The target is the molybdopterin synthase sulfur carrier subunit from Gammaproteobacteria.

Target sequence: MTIKLCFFARFREKLAINEESYTLESTTCTVEQLLMQLAARGEVWSSLFDGSQNVLVAINQNMATLTSSVSDGDEVAFFPPVTGG

Starting nanobody, numbered sequentially along the chain: QVQLQESGGGLVAAGGSLRLSCAASGNTDGIQLMGWYRQAPGKERELVASILYDGSTNYADSVKGRFTISRDNAKNTVYLAMASLKPEDTAVYYCAAKYLTLREYLRGDYDGADYWGQGTQVTVSS

Predicted starting complex, target first:
């Protein structure tokens, strides 16, 4: 499957990219699995997505959870919590 | 479709405690907001407490310090621990669940619900 990754706020800044076309070999993928794959890239990706920081995810402009499924053609946005909690 | 099943209601003396549970089943992926509303006879349904998937909570002023909402995301279950119960807490308590768009999340205005439970009676005797 192919999806579009969109990075906002400190994710955009630290990665120095705002979007990426991402291809998966699997036909099924949860948000949690996607986060682990991004963290496995190492370097800044590991520090952002290895679970050490709060990451919020939206799929096609709808808030998602770790168990939400990602489908072919989805737009997946990554951002920090909006209010410092 | 999502089904919400409440449990834990009943009769309790004033000053007592109860713990409500609500289990969500069906296509539950992506449910962001879960919570409890209540409706006393002759009154409108009112928000009691809500909790986002990330653990952020909101309480009605009338229950702050007495009620605690919590959530087990792995079980798709929300709980309401009710302490120091008063006769005015007597109502039917409804579990509610809601998906949020990104825009709704950013605004912080989480009024309403996409799914409701059948309700569980809580009666607090004086």
């Amino acid at each position: 499957m192919t999806i579009k990754l969109c990075f906002f706020a400190r994710f955009r800044e630290k990665l120095a990219i705002n979007e990426e076309s991402y291809t998966l070999e699997s036909t099924t993928c949860t948000v949690e699995q996607l986060l682990m794959q991004l963290a496995a890239r190492g370097e800044v990706w590991s520090s952002l997505f290895d679970g050490s920081q709060n990451v919020l995810v939206a799929i096609n402009q709808n808030m998602a959870t770790l168990t939400s499924s990602v489908s072919d053609g989805d737009e997946v946005a990554f951002f920090p919590p909006v209010t410092g909690g | 479709q999502v089904q919400l099943q409440e449990s834990g209601g009943g009769l309790v003396a004033a000053g007592g405690s109860l713990r409500l549970s609500c289990a969500a089943s069906g296509n539950t992926d992506g449910i962001q907001l879960m919570g409890w509303y209540r409706q006393a006879p002759g009154k409108e349904r009112e928000l009691v407490a809500s909790i986002l998937y990330d653990g952020s909570t909101n309480y009605a002023d009338s229950v702050k310090g007495r009620f605690t909402i919590s959530r087990d995301n792995a079980k798709n279950t929300v709980y309401l621990a009710m302490a120091s119960l008063k006769p005015e807490d007597t109502a039917v308590y409804y579990c509610a669940a809601k998906y949020l768009t990104l825009r709704e999340y950013l605004r912080g205005d989480y009024d309403g619900a996409d799914y409701w439970g059948q309700g569980t009676q809580v009666t607090v005797s004086s």

All structures and outcomes described here come from computation, and none has been checked by experiment.

Round 1 combines G30H+Y105I. The binder's G30, in CDR1, grazes target M63, T65 and S68, while Y105, in CDR3, rests against target L56, M63, F79 and V82. The pair is predicted to weaken binding greatly, and the variant has no reliable placement on the target. Crowding at position 30 or loss of the broad aromatic ring at 105 could each be responsible.

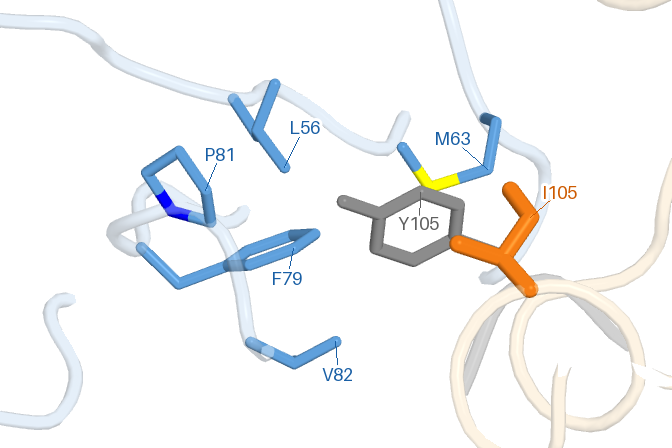
Y105I overlaid on the earlier pose near target L56, M63, F79 and V82, with the old side chain gray, the new one orange and target residues blue. Dashes in these pictures mark polar contacts in a single prediction; the text counts only contacts that most of the models share.

Round 2 makes the single replacement G30F at the same lightly touching glycine. Predicted affinity is far lower, and the binding geometry becomes uncertain. Since histidine and phenylalanine both add a ring, the loop may lack room for one, or may need a backbone shape that glycine adopts easily.

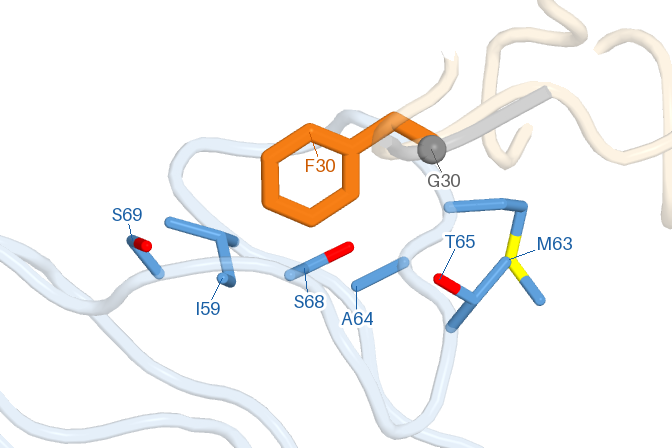
G30F overlaid on the earlier pose, beside target M63, T65 and S68.

Round 3 tests L106H, at a CDR3 leucine that only brushes target V82. The variant underperforms in silico and yields no dependable pose. A polar ring may suit the neighborhood of a valine less well, although so faint a contact explains little.

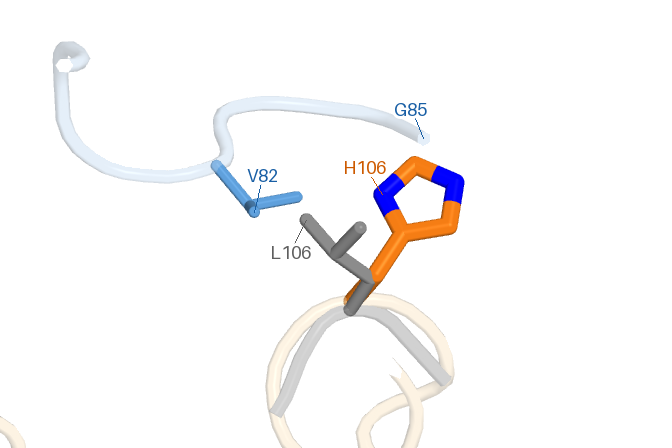
L106H with target V82 and G85.

Round 4 introduces Q32V+L100M. In CDR1, Q32 lies against target M63 and hydrogen-bonds to the backbone of A64. In CDR3, L100 shares a backbone-to-backbone hydrogen bond with target M63. Together the replacements are predicted to strengthen binding, and this becomes the working design. V32 retains the M63 contact but gives up the hydrogen bond, M100 keeps its backbone bond and adds packing against M63, and binder Y53 now reaches target L66. More nonpolar surface around the target methionine plausibly helps, though neither replacement can be credited alone.

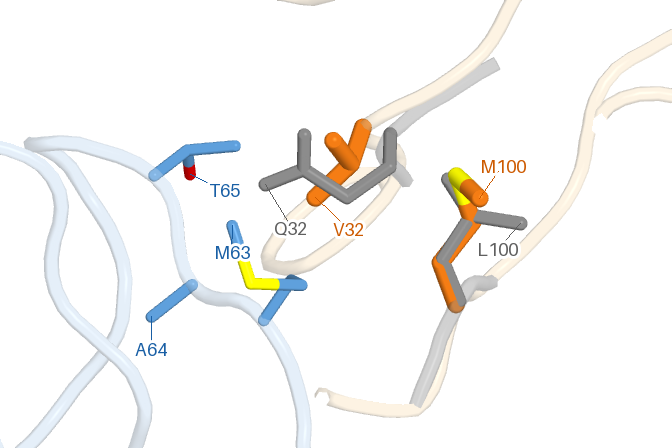
Q32V+L100M with target M63, A64 and T65.

Round 5 turns to D29L. This CDR1 aspartate hydrogen-bonds to target T67 and sits against T67 and S68. The result is expected to be a much weaker binder, with no trustworthy pose. Leucine is similar in shape but has no side-chain group that can accept a hydrogen bond, so it probably suits these hydroxyl-bearing residues poorly.

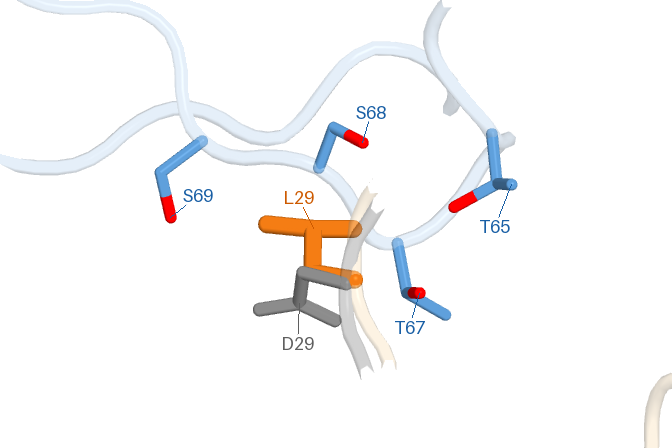
D29L overlaid on the earlier pose, near target T67 and S68.

In round 6, D29Y+T101N changes that aspartate together with a CDR3 threonine that skims target Q61, N62 and M63. The combination is expected to hurt considerably, and its position on the target is unresolved. Tyrosine can form hydrogen bonds, but its hydroxyl may lie too far out to stand in for aspartate. The share due to T101N is unknown.

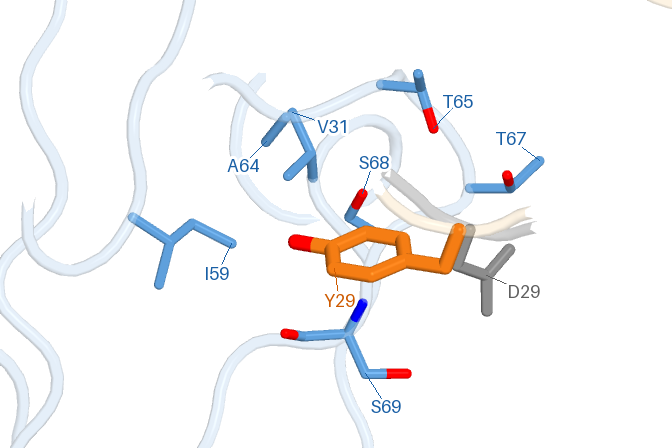
D29Y overlaid on the earlier pose, with target T65, T67 and S68.

Round 7 pairs D54G+M100L. D54, in CDR2, leans on target L56, and M100 has both its backbone bond and its packing with target M63. Predicted affinity is lower, and no convincing pose emerges. Glycine removes the side chain that meets L56 and may loosen CDR2, but this round cannot separate that from the return to leucine.

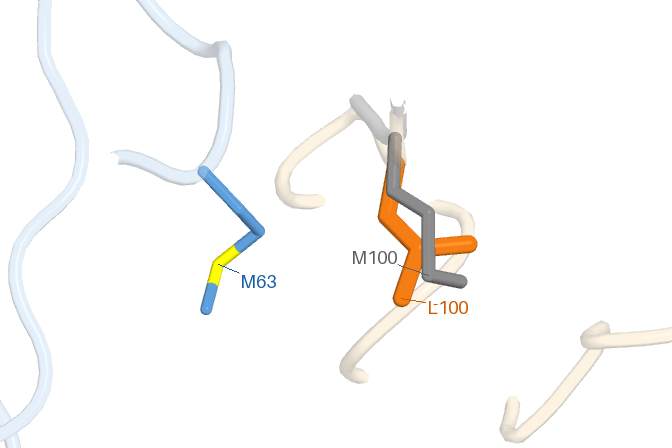
M100L beside target M63.

Round 8 examines Y105V. In the working design, the tyrosine contacts target L56, M63, F79 and V82 and also hydrogen-bonds to the V82 backbone. Binding is predicted to weaken sharply, leaving the pose in doubt. Valine is hydrophobic, but is probably too short to span this patch and has no hydroxyl to offer.

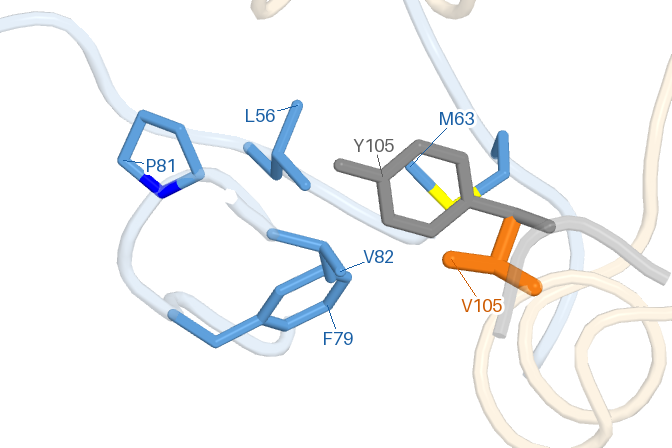
Y105V among target L56, M63, F79 and V82.

Round 9 brings S56D+M100L. The binder's S56, in CDR2, has no persistent contact with the target, while M100 engages target M63 as before. This variant outperforms the working design in silico and takes its place, so Q32V and S56D go forward with leucine restored at 100. L100 preserves both interactions with M63, and D56 makes no lasting contact either. The contacts therefore do not explain the gain, but they show that methionine is not required at 100.

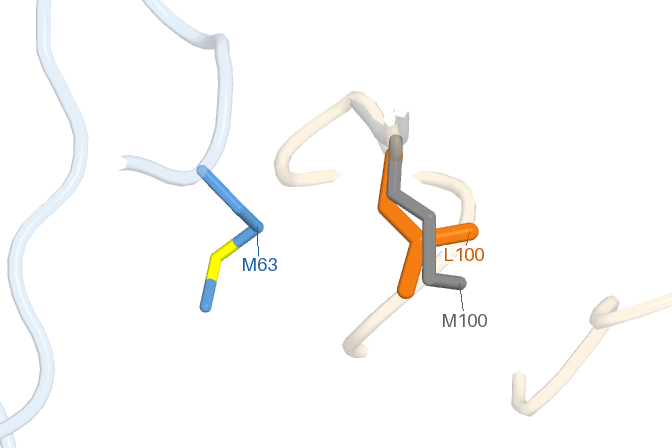
M100L next to target M63.

Round 10 tries Y105F, at the tyrosine that covers the target's hydrophobic patch and bonds to the V82 backbone. Predicted affinity falls steeply, and the variant cannot be placed with confidence. Phenylalanine keeps the ring and lacks only the hydroxyl, which suggests that the hydrogen bond matters greatly and hydrophobic packing alone is insufficient.

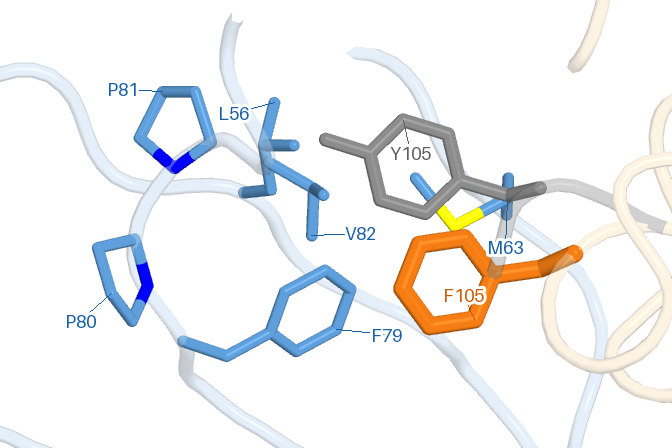
Y105F overlaid on the earlier pose, among target L56, M63, F79 and V82.

Round 11 applies D29A+Y53G. D29 hydrogen-bonds to target T67 and touches S68, while Y53, in CDR2, lies across target T65 and L66 and bonds to the L66 backbone. The variant underperforms badly in silico, without a settled pose. Both replacements strip away a hydrogen-bonding side chain along the same target loop, so either or both could account for the loss.

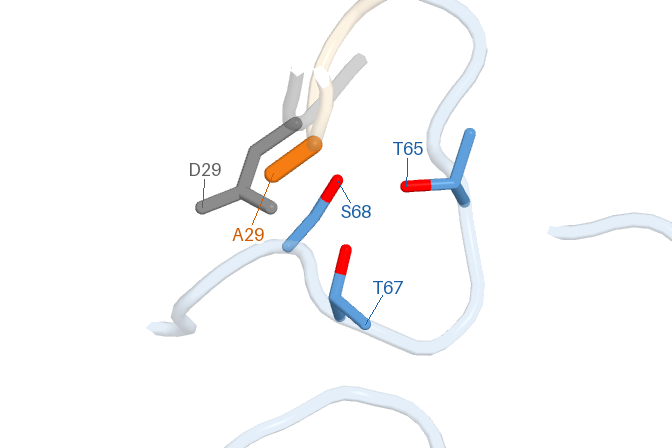
D29A overlaid on the earlier pose, near target T65, T67 and S68.

Round 12 takes D54G alone, changing the aspartate that rests on target L56. It is expected to be a far weaker binder. G54 has no sustained contact with the target, and the lost packing, perhaps with added flexibility in CDR2, is the likely cause. This also points to D54G as a contributor in round 7.

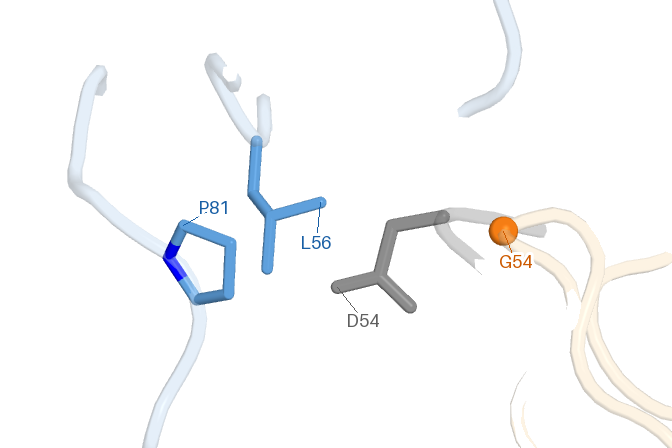
D54G with target L56 and P81.

In round 13, Y53F+Y105F alters two tyrosines that hydrogen-bond to the target backbone, at L66 and V82 respectively. The pair is predicted to weaken binding severely, and no reliable arrangement is found. Y105F already produces a large predicted loss by itself, so the value of the Y53 hydroxyl remains open.

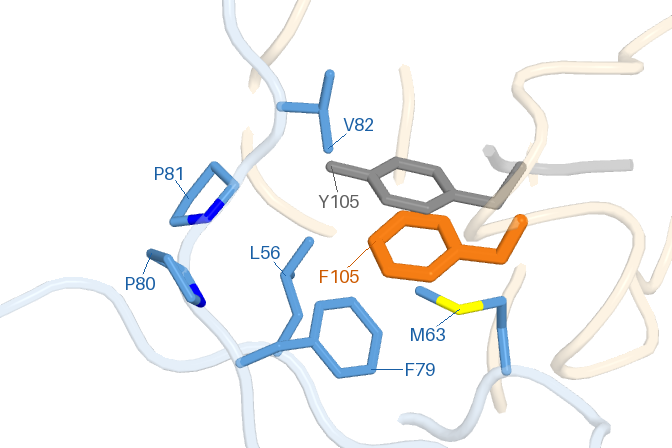
Y105F overlaid on the earlier pose, with target L56, M63, F79 and V82.

Round 14 makes the replacement V32W, where the valine touches target M63 and A64. Predicted affinity is much higher, and the variant becomes the working design. W32 keeps both contacts, extends to target L56 and forms a hydrogen bond to the A64 backbone, as the original glutamine did. The indole appears to combine a broad hydrophobic face with a hydrogen-bond donor. That seems to outweigh the loss of packing between binder Y53 and target L66 and between binder D54 and target L56.

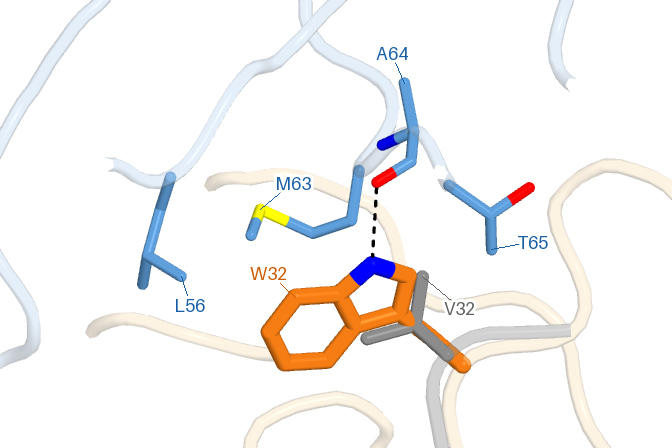
V32W with target L56, M63, A64 and T65.

Round 15 joins I31L+Y105N. I31, in CDR1, has a glancing contact with target T65, and Y105 still spans the hydrophobic patch and bonds to V82. These replacements are expected to hurt a great deal. L31 grazes T65 just as isoleucine did, whereas N105 retains only the M63 contact. Binder W32 also loses its bond to A64, and L100 its packing against M63. The small, polar asparagine is the likelier cause, and the disruption seems to spread to neighboring contacts.

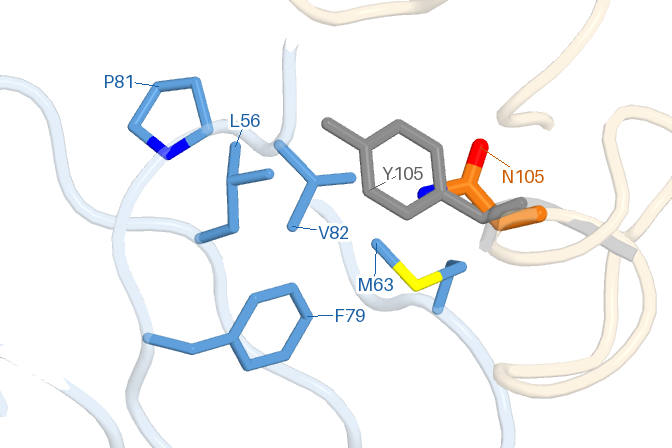
Y105N among target L56, M63, F79 and V82.

Round 16 tests D54W+Y105W. D54 now only brushes target L56 and P81, while Y105 has its full set of contacts. The variant underperforms by a wide margin in silico, and its pose is uncertain. Tryptophan at 105 would be bulkier and hold its donor in a different place from the tyrosine hydroxyl, though crowding at 54 may also contribute.

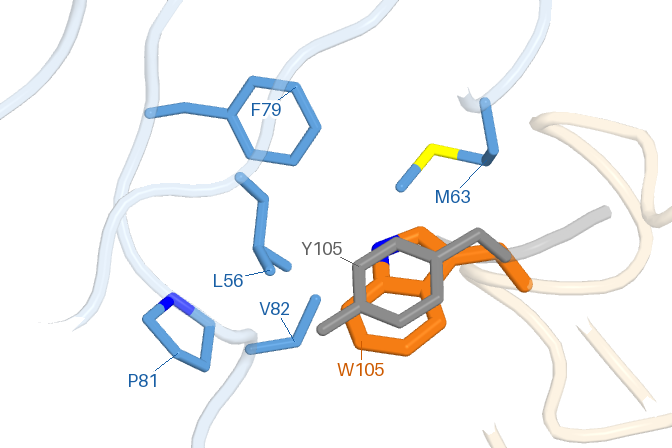
Y105W overlaid on the earlier pose, near target L56, M63, F79 and V82.

Round 17 introduces W32S, at the tryptophan that covers target L56, M63 and A64 and bonds to the A64 backbone. Predicted affinity is far lower, with no well-defined pose. Serine can donate a hydrogen bond, but is probably too short to reach that backbone and offers almost no nonpolar surface.

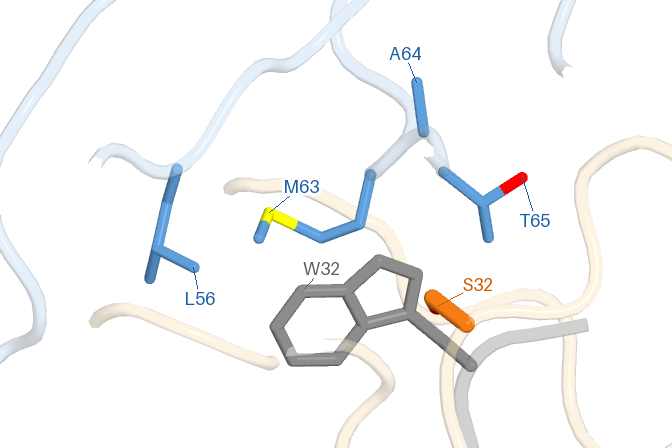
W32S with target L56, M63, A64 and T65.

Round 18 combines D29N+L100V. D29 touches and hydrogen-bonds to target T67, and L100 meets target M63 through both packing and its backbone bond. Predicted affinity is essentially unchanged, so the working design stays. N29 and V100 reproduce all of these interactions. Position 29 thus seems to need a compact hydrogen-bonding group more than a negative charge, and the backbone bond at 100 survives a smaller side chain.

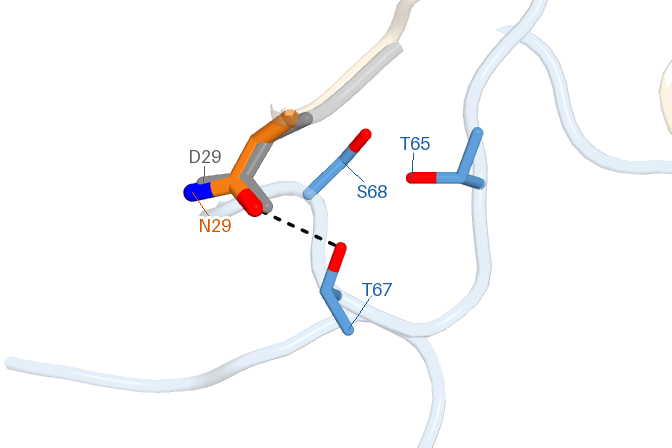
D29N with target T65, T67 and S68.

The best design overall is the one from round 14. It differs from the start by Q32W+S56D, has a confidently modelled interface and is expected to be a much stronger binder.

Final sequence: QVQLQESGGGLVAAGGSLRLSCAASGNTDGIWLMGWYRQAPGKERELVASILYDGDTNYADSVKGRFTISRDNAKNTVYLAMASLKPEDTAVYYCAAKYLTLREYLRGDYDGADYWGQGTQVTVSS

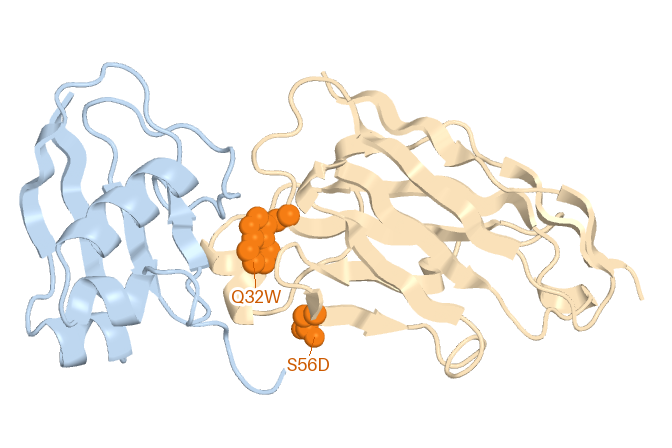
The final complex, with the target pale blue, the binder pale orange and the side chains that differ from the start as orange spheres.

The predictions favor a binder that covers the target's hydrophobic patch of L56, M63, F79 and V82 while hydrogen-bonding to the nearby backbone. Binder W32 and Y105 each do both jobs. Tryptophan is the best of the residues tried at 32, and every variant lacking tyrosine at 105 is predicted to bind far more weakly, even with phenylalanine there. In CDR3, L100 and L102 pair their backbones with target M63 and Q61, and L102 also reaches F79. Leucine, methionine and valine all appear workable at 100, while L102 is untested.

Along the target loop from T65 to S68, the predictions favor a short polar residue at binder position 29, either aspartate or asparagine, and glycine at 30, whose backbone bonds to T65 in the final design. Y53 contacts T65 and bonds to the L66 backbone, and is best retained, although it is never changed alone. D56 is carried along without a clear role. The choices to avoid are rings at 30, nonpolar or bulky side chains at 29, serine at 32, glycine at 54, histidine at 106 and any of the tested replacements for Y105.